# A helical minibinder against an Aeromonadaceae heat-shock protein

The surface that the binder covered on this Aeromonadaceae heat-shock protein was mostly loop. It took in a short stretch of strand with the turn that follows it, a patch bearing leucine and tyrosine side chains, and a long loop rich in proline, alanine and aspartate.

Target sequence: MKKSFAVLLTVLLAGCSAGEQQDSMSAGTEVMTVTVGPQQADCVGVGPMKCLVVDGQLFYDRISGFEFEPGYQQTLQIERRQRFTPDNAPADASLYQYRLLQVLGKQKVMP

Starting binder, 73 residues: SQALRNLQQPYAHNQLLIERTERYVKRLEKQGADPKKIQFYKERLQGLQKIRQKVAEDIEILKAILAAFGLPP

Backbone model:
Amino acid sequence: MKKSFAVLLTVLLAGCSAGEQQDSMSAGTEVMTVTVGPQQADCVGVGPMKCLVVDGQLFYDRISGFEFEPGYQQTLQIERRQRFTPDNAPADASLYQYRLLQVLGKQKVMP
Amino acid sequence: SQALRNLQQPYAHNQLLIERTERYVKRLEKQGADPKKIQFYKERLQGLQKIRQKVAEDIEILKAILAAFGLPP
Repeated sequence: MKKSFAVLLTVLLAGCSAGEQQDSMSAGTEVMTVTVGPQQADCVGVGPMKCLVVDGQLFYDRISGFEFEPGYQQTLQIERRQRFTPDNAPADASLYQYRLLQVLGKQKVMP
Repeated sequence: SQALRNLQQPYAHNQLLIERTERYVKRLEKQGADPKKIQFYKERLQGLQKIRQKVAEDIEILKAILAAFGLPP
């Protein structure tokens, strides 16, 4: 009795699990490329805070998985997921959640 | 000027927070929510409005300085 043939067929079928998760991005999810500047800025949300500068603008949210490094300009691929609409958000809650997908580039800003 | 733009972004963000918080307080009142929760967000709204006033004052001061030196806004 040879037990090995059924296991090989099962392994080949498991290889079909990839590829469909990208299509769920159309349901309030977007992938974008942004540039994060080498300095944080003082900003004010519901109180004093530090903001990233993203594409030259104050950015009041966090990017999950991203580590800010003073003195470096970084180009990121990020995922933006919608959490709330303006009409259903509780109070001052963030409308989006951001997650780092990939660091595309990192350059030290020369003094 | 970049100094003026550095104040206008926080002003716009604060306006957005005020508008959303006002709507939320209205929803809580219409729903008959816990008075302590309503008061909490009314106080948050008052804090946001004080920030708006401060940033607006700083914007007007900067505009006056630029005008006094003949600089563009």

The binder's first helix ran from the target's Gln57, Leu58 and Tyr60, past Gly45, to the long loop spanning Pro86 to Leu95. Its second helix met the target's Val44, Val46, Ala91 and Asp92. Each candidate was made by swapping residues in the parent sequence, meaning the best design up to that point, and was compared with it. The structures and binding effects, however plausible, were all computed and never measured.

## Candidate 1: Q9M

Gln9, on the binder's first helix, lay against the target's Gln57 and Leu58, hydrogen bonding to the former and to the backbone of the latter. The Q9M variant underperformed the parent sequence in predicted binding. It could not be placed reliably on the target. Methionine has similar reach but lacks the amide, so the loss of those hydrogen bonds may have mattered.

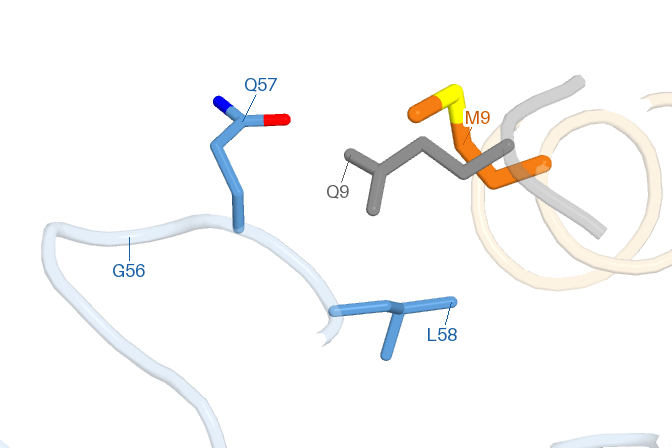
Q9M beside the target's Gly56, Gln57 and Leu58, with the old side chain in gray, the new one in orange and target residues in blue. Dashes in these pictures mark polar contacts in a single prediction; some don't hold up in repeat predictions, and the text doesn't count them.

## Candidate 2: L17N

Leu17, midway along the first helix, rested on the target's Gly45 and Asp92. L17N was expected to weaken binding. Asn17 kept Asp92 but lost Gly45, and the interface shifted around it: the binder's Thr21 settled against Ala91, for instance, while its Arg23 lost a hydrogen bond to the Pro86 backbone. A glycine leaves a flat spot that leucine probably covered better than a shorter, polar side chain could.

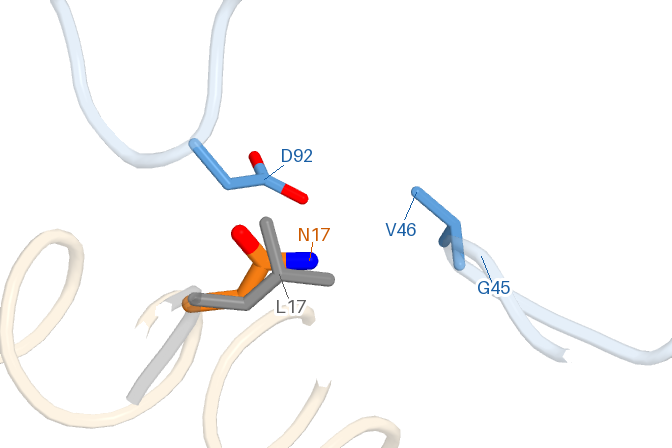
L17N with the target's Gly45, Val46 and Asp92.

## Candidate 3: R44P and I51W

Both swaps fell on the second helix, where Arg44 leaned on the target's Val46 and formed a salt bridge with Asp92, and Ile51 touched Val44. This variant was predicted to lose affinity, and its position on the target was uncertain. Proline removes the charge and tends to break a helix, while tryptophan needs much more room than isoleucine. Either could have been responsible.

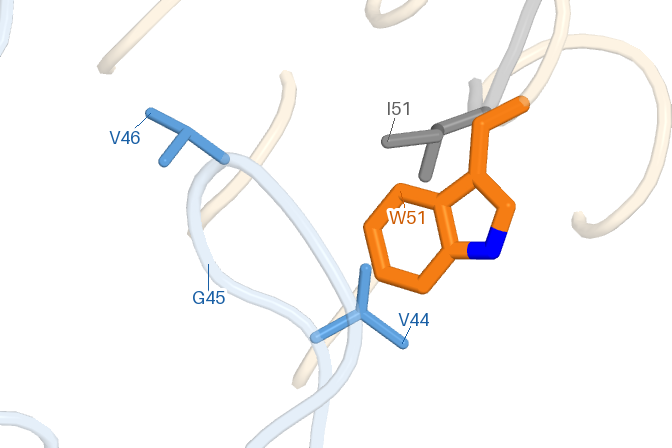
I51W near the target's Val44, Gly45 and Val46, with the variant laid onto the earlier design's pose.

## Candidate 4: T21R

The binder's Thr21, in the first helix, only grazed the target's Ala91 and Asp92. When binding was modelled for T21R, the swap hurt it badly, and no dependable pose emerged. An arginine near Asp92 might look attractive, but there was probably too little room for so long a side chain where the helix met the loop.

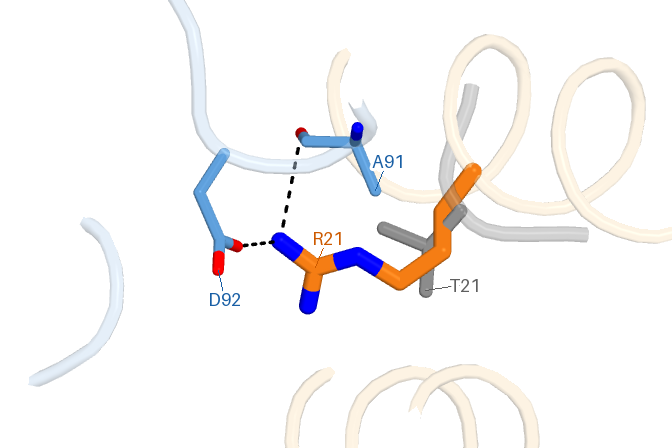
T21R next to the target's Ala91 and Asp92.

## Candidate 5: H13F and R27I

On the first helix, His13 lay against the target's Tyr60, and Arg27 hydrogen bonded to the backbone of Asp87 and Ala89. The variant's predicted binding fell far short of the parent sequence's, with no well-defined placement. Phenylalanine keeps a ring but gives up histidine's polarity, and isoleucine has no side-chain donor for backbone carbonyls. The two effects could not be separated.

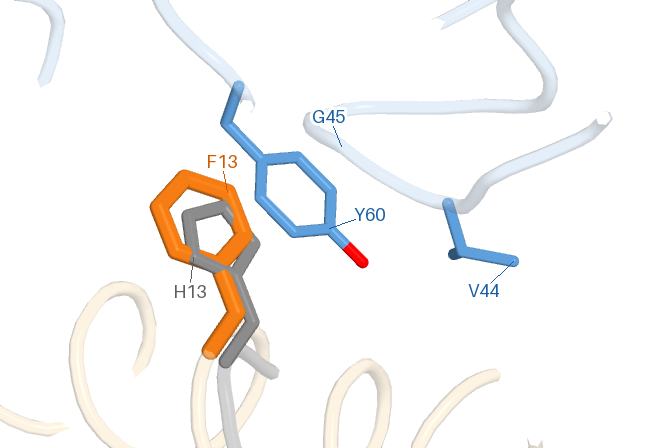
H13F with the target's Val44, Gly45 and Tyr60.

## Candidate 6: R23F and R27N

These arginines, a turn apart on the binder's first helix, both hydrogen bonded to the backbone of the target's long loop, Arg23 at Pro86 and Arg27 at Asp87 and Ala89. Together the swaps were expected to weaken binding. The modelled complex was unreliable. Phenylalanine cannot make such bonds and asparagine may be too short to reach, and the pair also removed positive charge facing an acidic loop.

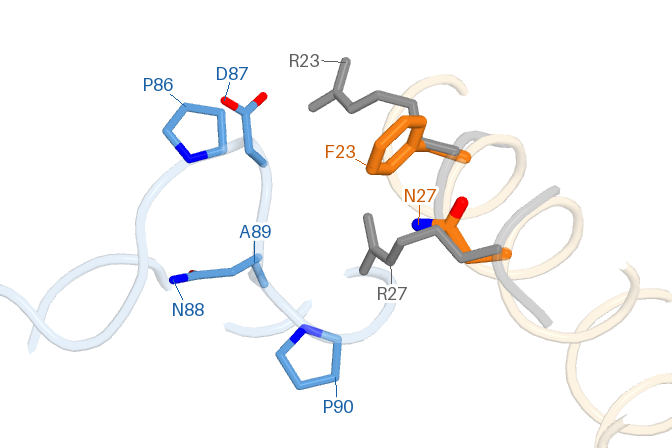
R23F and R27N along the target's loop from Pro86 to Pro90.

## Candidate 7: R20K

The binder's Arg20, also in the first helix, hydrogen bonded to the backbone of the target's Ala93 and lay against Leu95. The R20K variant was predicted to gain a great deal of affinity, and it became the parent sequence.

Lys20 kept the Ala93 bond, added one to the Ala91 backbone and nestled against Ala89 and Ala91. Nearby, the binder's Leu16 reached Leu95 and its Arg27 reached Asn88, while Arg23 traded its hydrogen bond to Pro86 for packing. Contacts from the binder's Leu17 to Asp92 and Leu48 to Val46 were lost. Lysine's compact ammonium group probably fitted among the loop's carbonyls better than a broad, flat guanidinium, with no change in charge.

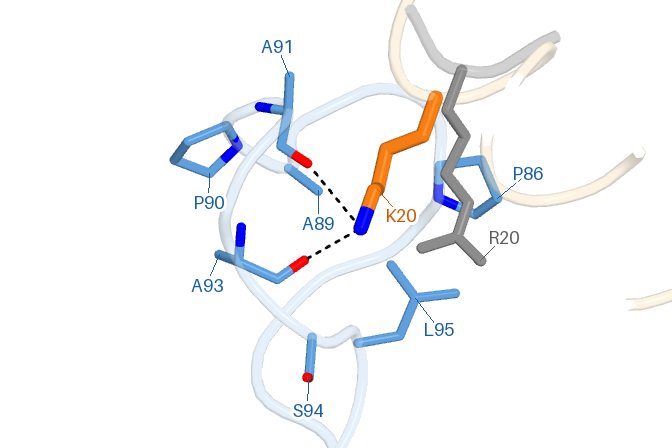
R20K within the target's long loop, including Ala89, Ala91, Ala93 and Leu95.

## Candidate 8: R27M and K54E

The binder's Arg27 now touched the target's Asn88 as well as bonding to the Asp87 and Ala89 backbone, whereas Lys54, on the second helix, had no lasting contact. In the modelling, this pair hurt binding severely. Neither new residue engaged the target steadily, and the binder's Arg23 came away from Pro86. Losing Arg27's hydrogen bonds was a likely cause, though K54E also made the binder less positive and could have contributed.

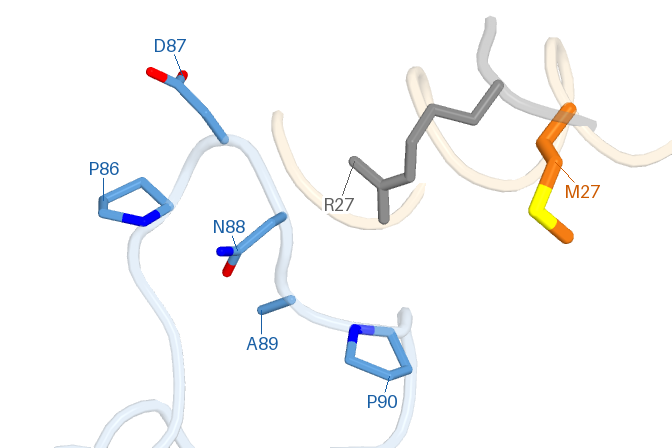
R27M facing the target's Asp87, Asn88 and Ala89.

## Candidate 9: L16K and I51T

Leu16 on the first helix and Ile51 on the second made hydrophobic contacts with the target's Leu95 and Val44, respectively. The variant greatly underperformed the parent sequence in computed binding and found no trustworthy pose. Both swaps put polar groups against nonpolar partners, which plausibly explained the loss without showing which mattered more.

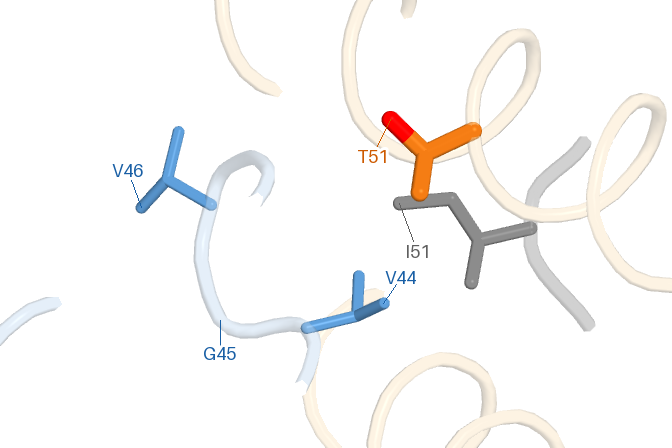
I51T near the target's Val44, Gly45 and Val46.

## Candidate 10: R23M and L48Y

In the parent sequence, Arg23 lay along the target's Pro86 and Asp87 and formed a salt bridge with the latter. Leu48, on the second helix, just brushed Gly45 and Val46. The swaps were expected to weaken binding sharply, and the binder's placement became doubtful. Methionine cannot pair with aspartate, and tyrosine may have crowded the space beside Val46, but neither was tested alone.

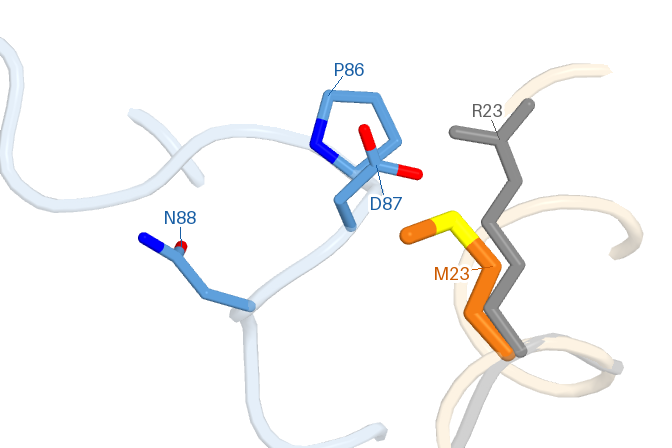
R23M beside the target's Pro86, Asp87 and Asn88, with the variant superimposed on the earlier design's pose.

## Candidate 11: Q9Y and E19W

On the first helix, Gln9 touched the target's Gln57 and bonded to the Leu58 backbone, and Glu19 rested against Pro86. This variant was predicted to lose much of its affinity.

Tyr9 still bonded to the Leu58 backbone and lay against Leu58 and Tyr60 in place of Gln57, while Trp19 stayed on Pro86. However, the binder's Lys20 lost its bond to Ala91, and its Arg23 left Pro86. The larger rings may have disturbed the fit along the loop, though these contacts hardly accounted for so large a drop.

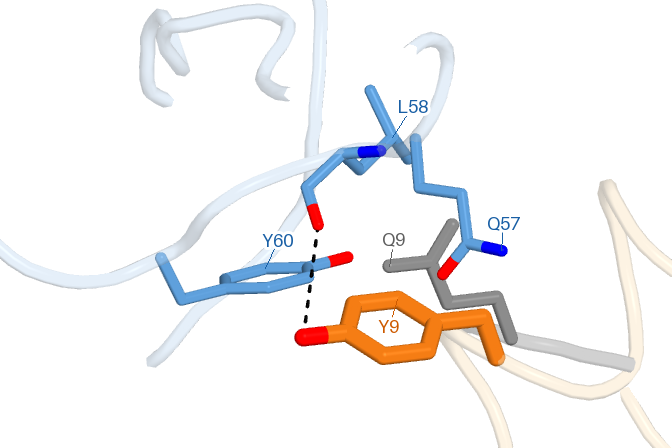
Q9Y with the target's Gln57, Leu58 and Tyr60.

## Candidate 12: P10D and I61T

Pro10, early in the binder's first helix, sat against the target's Leu58, and Ile61, in the second, made no steady contact. When binding was modelled for the pair, they helped it greatly, and both were carried into the new parent sequence.

Asp10 lay against Cys43 and Val44, hydrogen bonded to the Val44 backbone, and bonded to Tyr60 through both its side chain and its backbone. The binder's Gln9 also gained a backbone bond to Tyr60, its Asn6 reached Leu58, and its Lys20 met Pro86 as Arg23 left it. Thr61 stayed clear of the target. Replacing proline frees a backbone NH and here added a carboxylate, so position 10 was the likelier source of the gain, although this candidate did not isolate it.

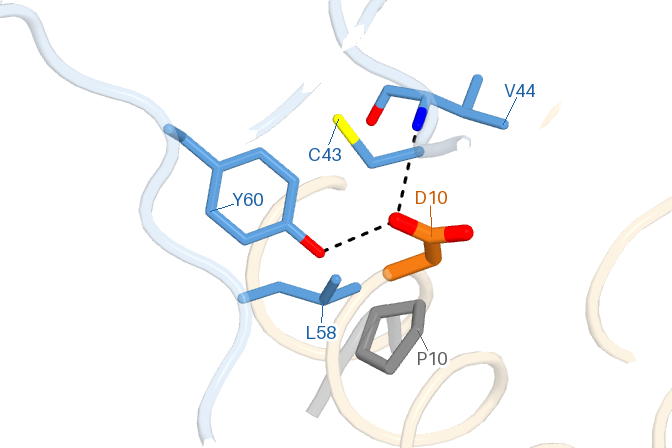
P10D among the target's Cys43, Val44, Leu58 and Tyr60.

## Candidate 13: D10S

The binder's Asp10 now linked the target's Cys43 and Val44 to Tyr60. With D10S, predicted binding fell far below that of the parent sequence. Ser10 held a hydrogen bond to Tyr60 but no longer reached the strand. The binder's Gln9 lost its bond to Tyr60, and its Glu19 and Lys20 slipped off Pro86. Since Thr61 was still present, this pointed to the aspartate itself as important. Serine was probably too short to span the site.

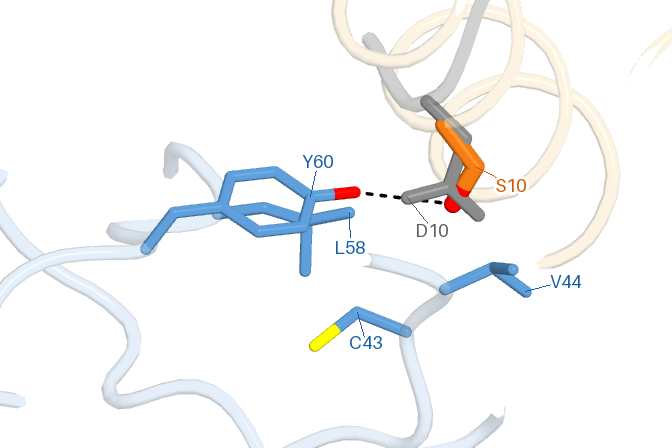
D10S with the target's Cys43, Val44, Leu58 and Tyr60.

## Candidate 14: D10E

This swap kept the charge of the binder's Asp10, which bonded to the target's Val44 and Tyr60, and lengthened the side chain by one methylene. D10E was expected to weaken binding. Glu10 lay against Leu58 without those hydrogen bonds, and the bond from the binder's Gln9 to Tyr60 went too. The site seemed to need a carboxylate at aspartate's particular reach.

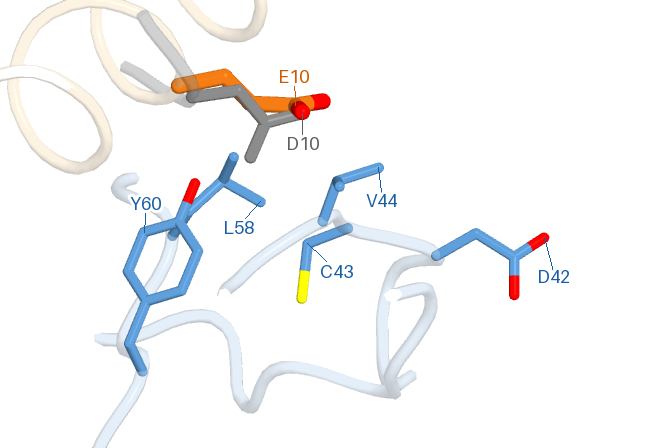
D10E near the target's Cys43, Val44, Leu58 and Tyr60.

## Candidate 15: E19D

Glu19, on the binder's first helix, leaned on the target's Pro86. The E19D variant was predicted to keep about the same affinity, and the parent sequence was retained. Asp19 only skimmed Pro86. The binder's Arg23 moved onto that proline, while its Lys20 exchanged Pro86 and Leu95 for Ala91. These small shifts may have offset one another.

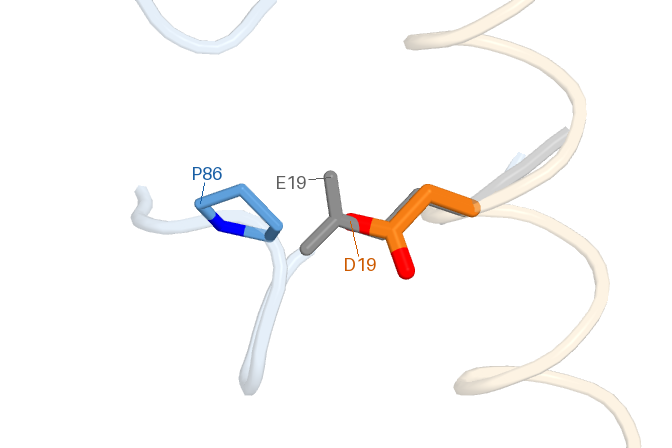
E19D beside the target's Pro86.

## Candidate 16: L17P and R27Y

The binder's Leu17 covered the target's Gly45, and its Arg27 held the loop from Asp87 to Ala89. In the modelling, these swaps hurt binding badly and left no convincing pose. A proline in the middle of the main binding helix probably distorted it, and tyrosine was unlikely to reproduce arginine's hydrogen bonds. Either might have sufficed.

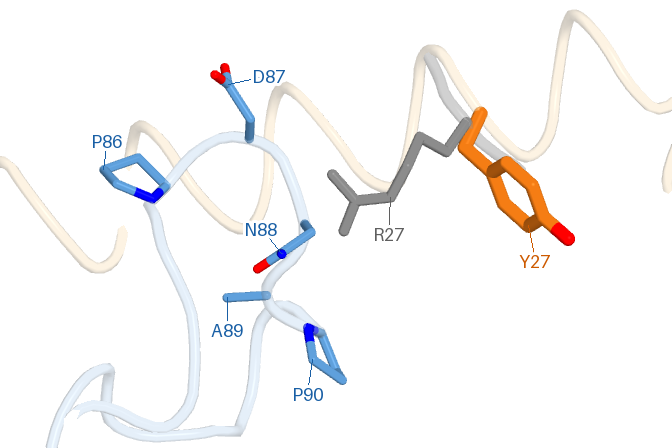
R27Y by the target's Asp87, Asn88 and Ala89, with the variant overlaid on the earlier design's pose.

## Candidate 17: D10W and I51Y

The binder's Asp10 and Ile51 both touched the target's Val44, from different helices, and Asp10 also bonded to its backbone and to Tyr60. The variant trailed the parent sequence by a wide margin in predicted binding.

Trp10 spread over Asp42, Cys43 and Val44 but made none of aspartate's hydrogen bonds, while Tyr51 stayed on Val44. The binder's Asn6 lost Leu58, and its Gln9 lost the Tyr60 bond. As with serine and glutamate, the missing polar network was a likely cause, though I51Y may have added to it.

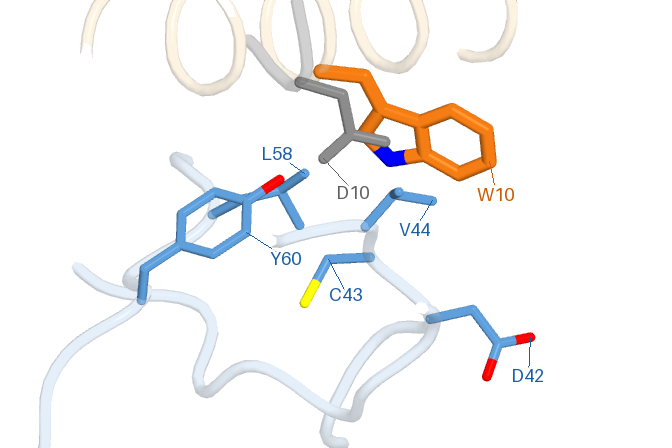
D10W with the target's Asp42, Cys43, Val44, Leu58 and Tyr60.

## What this target wants from a binder

The best design was candidate 12, carrying R20K, P10D and I61T. Its predicted binding was far better than the starting binder's, and its interface was modelled with confidence.

Final binder: SQALRNLQQDYAHNQLLIEKTERYVKRLEKQGADPKKIQFYKERLQGLQKIRQKVAEDIETLKAILAAFGLPP

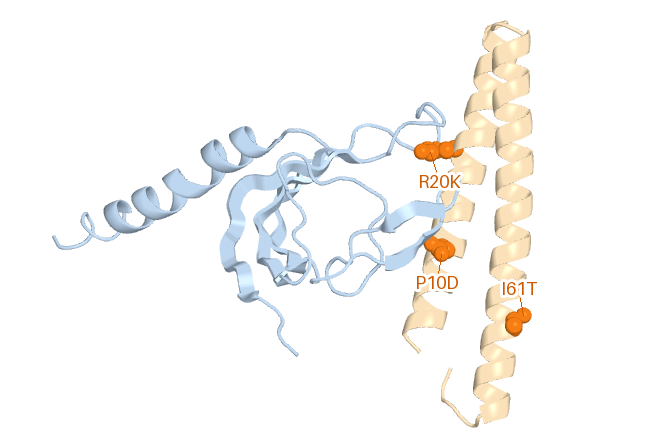
The final complex, with the target in pale blue, the binder in pale orange and the side chains that differ from the start as orange spheres.

The predictions favored closely fitted polar side chains that meet the target's exposed backbone. The clearest cases were aspartate at binder position 10, between the target's Val44 and Tyr60, and lysine at position 20, inside the long loop. Even their closest relatives, glutamate and arginine, did less well. Single swaps also supported glutamine at 9 beside Leu58, leucine at 17 over Gly45 and a small residue at 21 near Ala91. Position 19 accepted either acidic residue.

Paired swaps gave less direct support for keeping the binder's Arg23, Arg27 and Arg44 facing the acidic loop, His13 against Tyr60, and Leu16 and Ile51 against Leu95 and Val44. The binder's Tyr24 and Tyr41 also contacted the loop around Ala91 but were never varied. The predictions argued against prolines within the helices, bulkier side chains along the interface, polar replacements for hydrophobic contacts, and removal of the arginines that held the loop.